# Side-chain changes in a minibinder against a Pseudovibrio DUF2267 protein

An arginine sits near the start of a helix in the DUF2267 domain-containing protein from Pseudovibrio, just beyond a loop that carries an aspartate, a valine and a threonine. This patch was the binding site for a 74-residue helical minibinder.

Target sequence: MPQEYQLASQQYEAFLLDAMESMDLVTRNRTYTCVQATLLAFRNRLTAEQVLTFADTLPVVLRAIFTSGWSRDDFNPEFGTMEDWVADAKALRRLHNFSDDKTPAGVAKVLRRHVDLPHFEQVLQQIGPDAMQFWGFESTAEAEAS

Starting binder: SPPLTQDQLDNALDKLSRPQKRRLRRAMRRAGIDESFFDFLRRNPDLFRQLIEVVRHGDEDAIIRFWEREFRNR

This is the structural model for those sequences.
């Protein structure tokens, strides 16, 4: 069995603990909700092919969360702003007091620590500059220097 | 009173200060407190309110003793 499937729960636990600390959250449910909402808001901006390609960059459990319940009817070709992404996240979870509009940026920061970053960045570059911005990719100093 | 929704419980926890949340997280890790405790507290809102007061006024050990008394040892 491939190692990523053997370690799937362990890697997900490590991600959740990192996210809880980084984002100042108390429960696994709130953390999952923030992560799910961010992933699905991003997913809504992708074509079917892009969904599958991006999913391959994710750790196994997050890949399952990202792909679950996907429908071609969910596609919205306009990427929008951070405000739009926060609004999408709130709508997807029916969050009545989603008061921290930094949630997508917080999830992005944690996720970047839990992926193969060169591959993750490469896939985002193929999707486009809005996808790069969504996940916080303007900080690769070597790329900027060229 | 009726059980809390998951959102109501999470929203109340979100209102804790950063040091209070950290204290609660540390107690949970030390004692292995998981989601079953929060499911129980949602069904017992008076006990949830008591937990909030323990987090506000007590240390990690007080939180663990509350969990032992009201959940693990019941």
């Amino acid at each position: 069995m491939p190692q990523e499937y053997q370690l799937a729960s362990q890697q997900y636990e490590a991600f959740l603990l990192d996210a809880m600390e980084s984002m100042d959250l108390v429960t696994r449910n709130r953390t999952y909700t923030c992560v799910q909402a961010t992933l699905l808001a991003f997913r809504n901006r992708l074509t079917a092919e892009q969904v599958l390609t991006f999913a391959d960059t994710l750790p196994v459990v997050l890949r399952a969360i990202f792909t679950s319940g996907w429908s071609r009817d969910d596609f919205n070709p306009e990427f929008g702003t951070m405000e739009d992404w926060v609004a999408d996240a709130k709508a997807l979870r029916r969050l009545h007091n989603f008061s921290d509009d930094k949630t997508p940026a917080g999830v992005a920061k944690v996720l970047r620590r839990h992926v193969d970053l060169p591959h993750f960045e490469q896939v985002l570059q193929q999707i486009g500059p809005d996808a790069m911005q969504f996940w916080g990719f303007e900080s690769t100093a070597e790329a900027e220097a060229s | 009173s009726p059980p809390l929704t998951q959102d109501q419980l999470d929203n109340a926890l979100d209102k804790l200060s950063r040091p209070q949340k950290r204290r609660l997280r540390r107690a949970m890790r030390r004692a292995g407190i998981d989601e079953s405790f929060f499911d129980f507290l949602r069904r017992n809102p008076d006990l949830f309110r008591q937990l909030i007061e323990v987090v506000r006024h007590g240390d990690e050990d007080a939180i663990i003793r509350f969990w032992e008394r009201e959940f693990r040892n019941r």

All structures and binding outcomes here came from computation, and none was measured.

In the starting model, the binder's first helix met target V26, T27, N29 and R30, its second lay along the stretch from M20 to V26, and its third touched T27 and R28. Each mutant was built on, and compared with, the best design so far, called the baseline. All changes were made in the binder.

## D to N at position 7, R to Y at position 18, F to L at position 38

This mutant was expected to reduce affinity. Binder D7 had only grazed the target, whereas R18 had rested against target D24 and F38 against T27. No reliable complex emerged, so the loss could not be traced to one change.

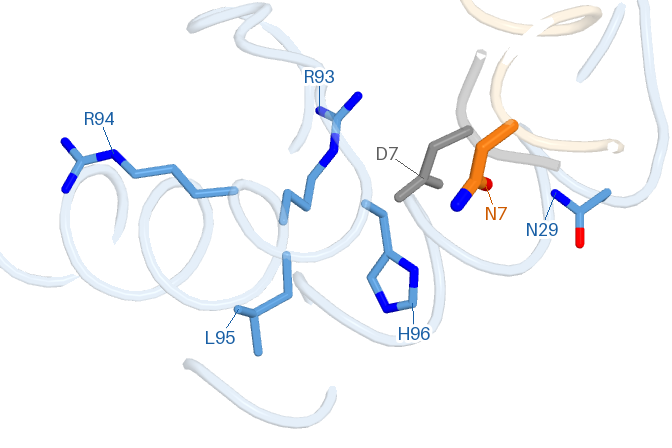
D to N at position 7 near target N29, R94 and L95, with the old side chain gray, the new one orange and target residues blue. Only one of the repeated predictions is pictured each time, with dashes for its possible hydrogen bonds; the text counts only contacts that most of the models share.

## K to E at position 21

A large drop in affinity was predicted. Binder K21, in the second helix, had lain against target V26 and held D24 through a salt bridge and a backbone hydrogen bond. Glutamate probably replaced that attraction with repulsion, and the binder had no dependable placement.

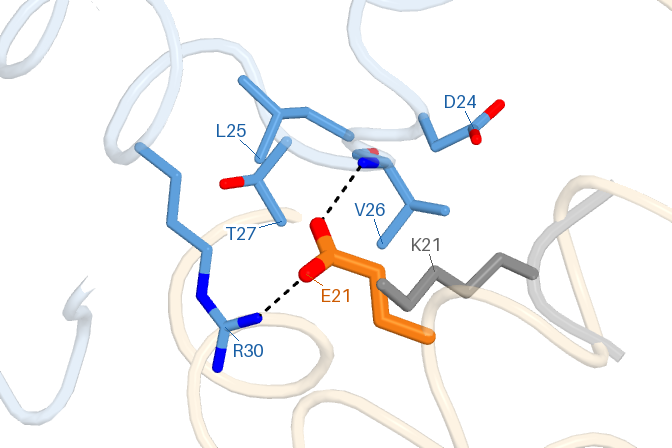
K to E at position 21 beside target D24 and V26.

## L to H at position 9, R to E at position 18, F to I at position 38

Together these changes were expected to reduce affinity sharply, and they left the binding mode uncertain. Binder L9 had scarcely reached target T27. An acid at position 18 may have repelled target D24, although the loss of the F38 ring beside T27 could also have mattered.

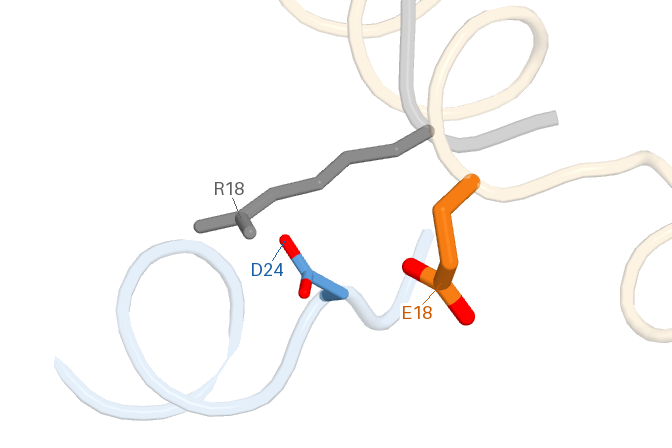
R to E at position 18 beside target D24.

## D to K at position 14, R to Y at position 18, F to K at position 38

Predicted affinity fell steeply, and no credible complex was found. Binder D14 had formed a salt bridge with target R30, which a lysine would tend to repel. The residues resting on target D24 and T27 were also replaced, obscuring the cause.

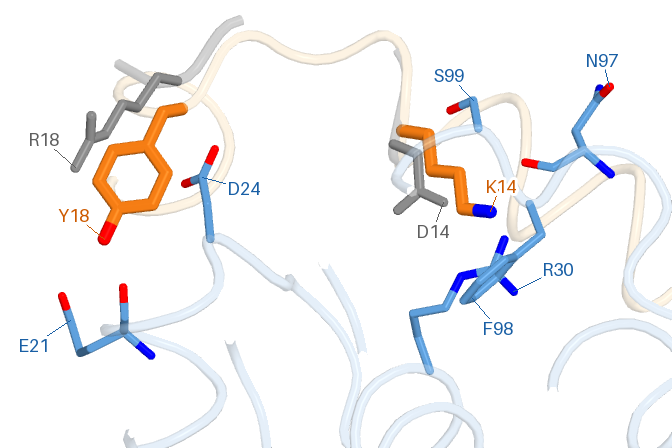
R to Y at position 18 and D to K at position 14, overlaid on the baseline pose near target D24 and R30.

## D to E at position 7, K to E at position 21, E to Q at position 35

This combination was also expected to weaken binding greatly, with no settled pose. Reversing the charge opposite target D24 had already been damaging alone. Little could therefore be learned about the longer acid at position 7 or the neutral replacement for binder E35, which had leaned on target R28.

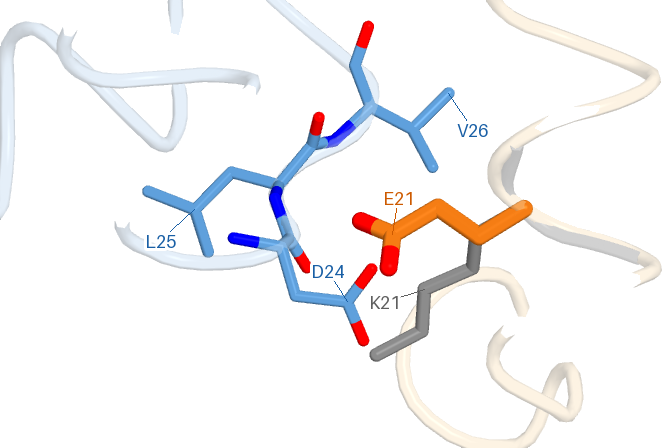
K to E at position 21, overlaid on the baseline pose near target D24 and V26.

## N to P at position 11, D to N at position 14, E to L at position 35

The models pointed to much lower affinity and gave no trustworthy pose. Binder N11 and D14 had both engaged target R30, by a hydrogen bond and a salt bridge respectively. Proline may have distorted the first helix, while the other changes removed acids near target R30 and R28.

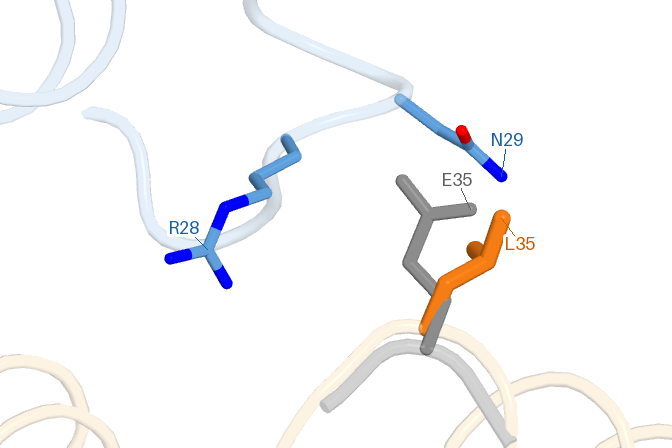
E to L at position 35 near target R28 and N29.

## N to D at position 11

This single change was expected to enhance affinity, and it became the baseline. The hydrogen bond from binder N11 to target R30 gave way to a salt bridge, and D11 also touched target N97. Aspartate added charge with little change in shape, probably complementing the arginine alongside binder D14.

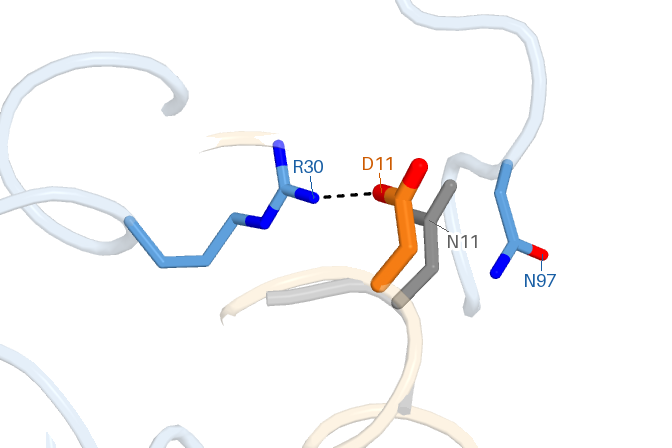
N to D at position 11 beside target R30 and N97.

## Q to M at position 6, L to V at position 9, D to E at position 10, R to M at position 18

A severe loss of affinity was predicted. Like the aspartate before it, binder E10 hydrogen-bonded to target T27 and N29, and M18 still touched D24. However, M6 lost contact with target N29, V9 made no lasting contact, and binder K21 lost its salt bridge to D24. These losses apparently outweighed a new hydrogen bond from binder E35 to the N29 backbone.

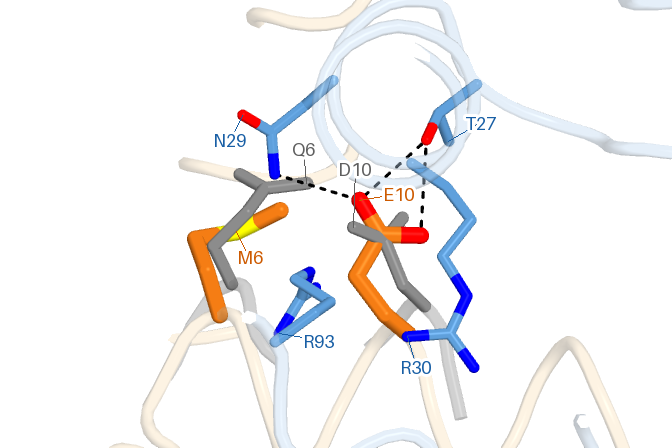
D to E at position 10 and Q to M at position 6 near target T27, N29 and R30.

## Q to R at position 6, L to V at position 24, E to D at position 35

Affinity was expected to rise, and all three changes were carried forward. Binder R6 and V24 preserved contacts with target N29 and V26 respectively. The shorter D35 gave up the salt bridge that E35 had made to target R28 in the baseline, but hydrogen-bonded to the backbone of N29 as well as R28.

Binder R18 meanwhile eased away from target D24, and K21 lost its backbone hydrogen bond there. This mixed exchange did not clearly explain the gain.

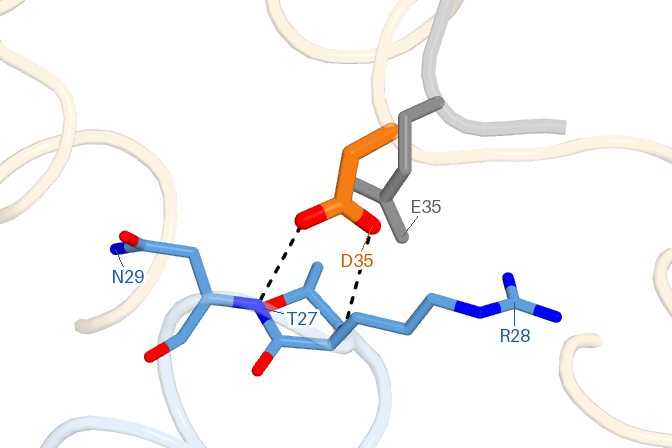
E to D at position 35 beside target R28 and N29.

## K to P at position 21

Proline was expected to reduce affinity drastically, and no convincing complex formed. It could not supply the lysine's salt bridge to target D24 or its long flank against V26, and it may also have disrupted the binder's second helix.

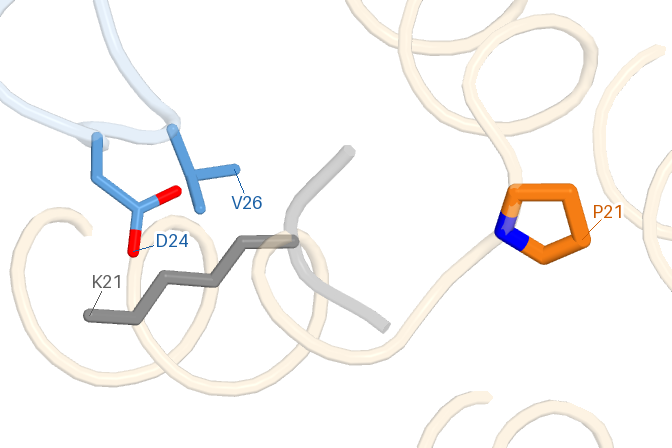
K to P at position 21, overlaid on the baseline pose near target D24 and V26.

## R to K at position 56

Predicted affinity was essentially unchanged, so the baseline stood. Neither side chain at this position in the fourth helix made sustained contact with the target. Binder K21 regained its hydrogen bond to the target D24 backbone, without evident benefit.

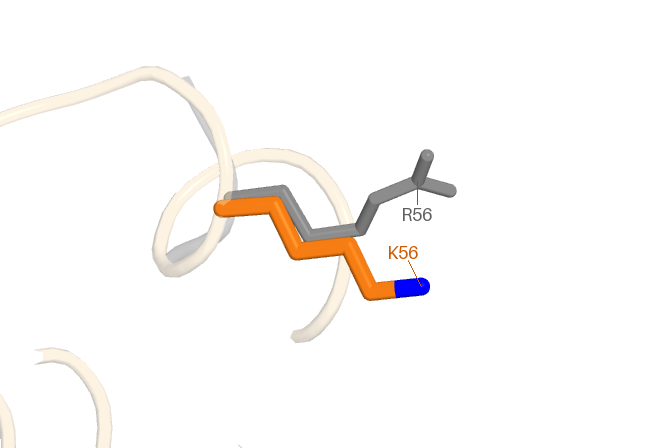
R to K at position 56, with no target residue close enough to be drawn.

## D to E at position 7, D to K at position 10, M to E at position 28, D to Q at position 35

This mutant was expected to bind far more weakly, and its placement was unresolved. Binder D10 had hydrogen-bonded to target T27 and N29 beside R30, an unpromising setting for lysine. The other changes altered D7 against target L95, M28 near V26 and the backbone-binding D35, so none could be singled out.

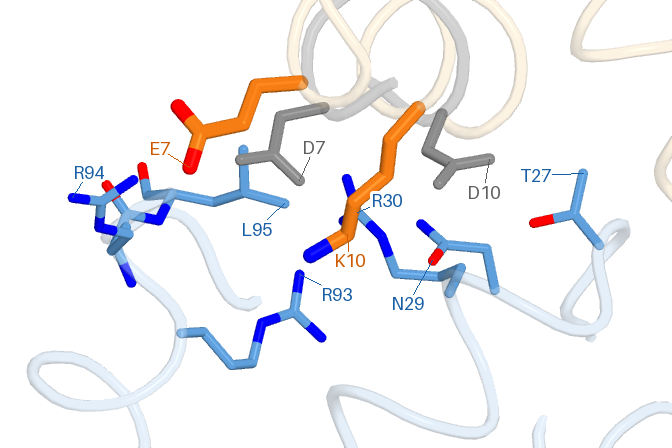
D to K at position 10 and D to E at position 7, overlaid on the baseline pose near target T27, N29, R30 and L95.

## R to H at position 25, D to W at position 35, F to I at position 38

A much weaker interaction was predicted, without a reliable pose. Binder R25 had touched target M20, formed salt bridges with E21 and D24, and hydrogen-bonded to the L25 backbone. Histidine, shorter and mostly neutral, probably could not span these partners. Tryptophan may also have crowded target R28, while isoleucine removed the ring beside T27.

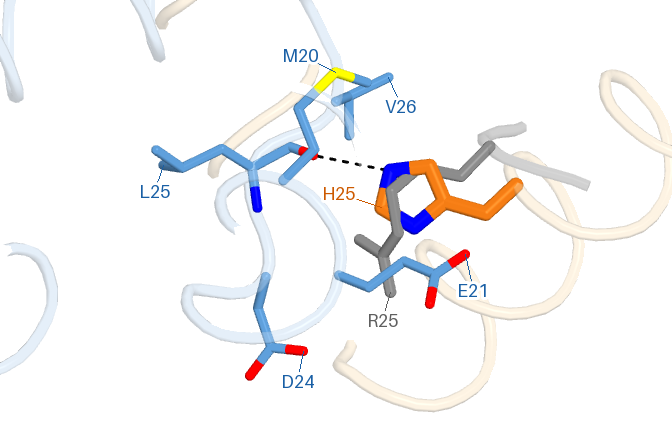
R to H at position 25 near target M20, E21, D24 and L25.

## R to L at position 6, D to L at position 10, D to S at position 11, D to E at position 14

These first-helix changes were expected to reduce affinity substantially. Binder L10 still lay against target T27 and R30 but could not hydrogen-bond through its side chain, and L6 only brushed N29. Both salt bridges to R30 vanished, even though E14 remained acidic, suggesting that geometry mattered as well as charge.

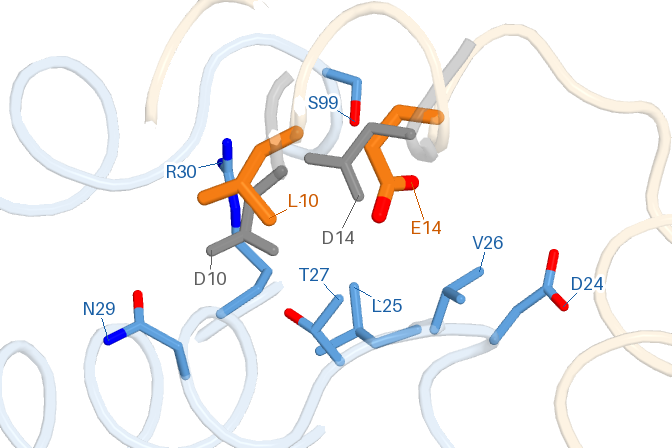
D to L at position 10 and D to E at position 14 near target T27, N29 and R30.

## R to M at position 18, K to N at position 21, D to A at position 34

Computed affinity dropped markedly, and the binder's position became uncertain. Binder R18 and the loop residue D34 had only skimmed target D24 and R28 respectively. Loss of the K21 salt bridge to D24 was the likeliest cause, in keeping with the other replacements of that lysine.

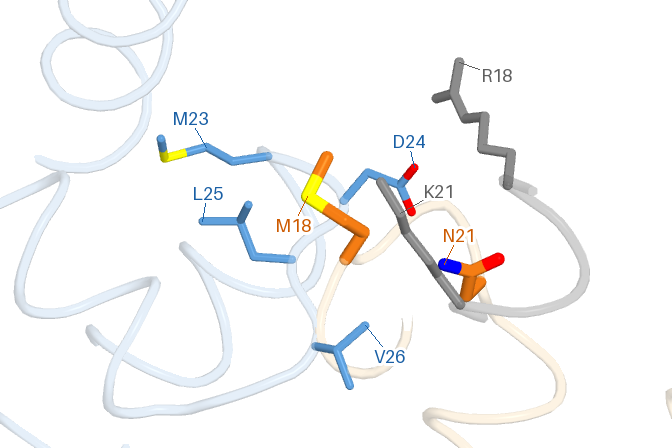
R to M at position 18 and K to N at position 21, overlaid on the baseline pose near target D24 and V26.

## Q to H at position 20, M to Q at position 28, F to Y at position 71, N to D at position 73

This set was expected to enhance affinity and became the baseline. Binder M28 had hardly reached target M20 and V26, whereas the amide of Q28 hydrogen-bonded to the V26 backbone. The backbone of binder I33 also gained a hydrogen bond to target R28. The other three positions made no persistent target contact before or after, making Q28 a plausible but unproven source of the gain.

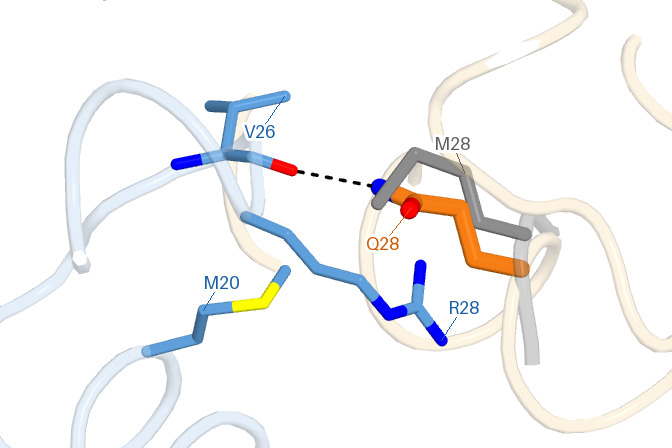
M to Q at position 28 near target M20, V26 and R28.

## R to K at position 22, A to G at position 31, R to A at position 42

No appreciable shift in affinity was expected, and the changes were not kept. These positions in the second and third helices had no steady hold on the target with either set of side chains.

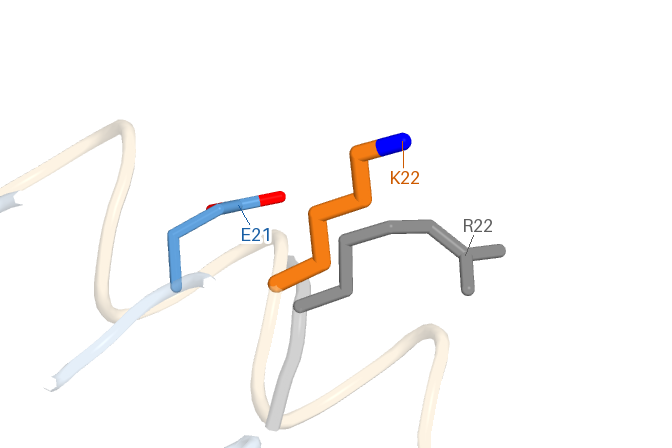
R to K at position 22 near target E21.

## The resulting design

The best design was predicted to bind far more strongly than the start, through a confidently modelled interface. It carried R6, D11, H20, V24, Q28, D35, Y71 and D73.

Final binder: SPPLTRDQLDDALDKLSRPHKRRVRRAQRRAGIDDSFFDFLRRNPDLFRQLIEVVRHGDEDAIIRFWEREYRDR

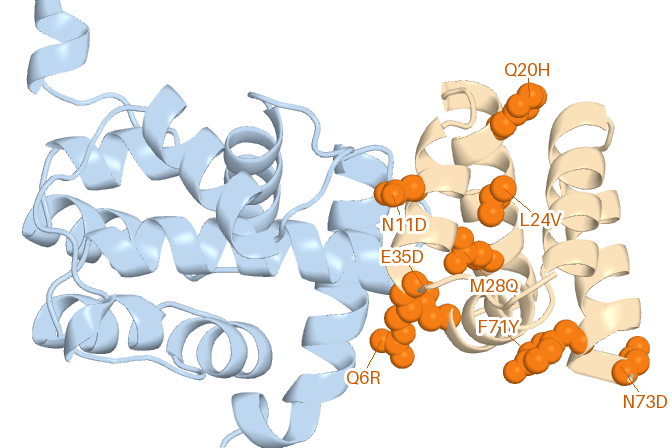
The final complex, with the target pale blue, the binder pale orange and side chains that differed from the start as orange spheres.

## What the predictions favored

The predictions favored complementary charges on both sides of the target loop. Target R30 was best met by aspartates at binder positions 11 and 14, with D10 hydrogen-bonding to T27 and N29. Target D24 and E21 called for long, basic side chains: K21 and R18 paired with D24 in the final model, and R25 reached both. Single changes supported D11 and K21 most directly, while the other preferences rested on combined changes and modelled contacts.

Between these charges, binder L13 and V24 supplied nonpolar cover for target V26, and F38 lay against T27. Polar Q28 and D35 hydrogen-bonded to the target backbone at V26, R28 and N29, complemented by R6 against N29 and the I33 backbone at R28.

The predictions argued against glutamate or proline at position 21 and, less directly, against basic residues facing target R30 or the loss of binder R25 or F38. Changes at the noncontacting positions 22, 31, 42 and 56 offered no predicted benefit.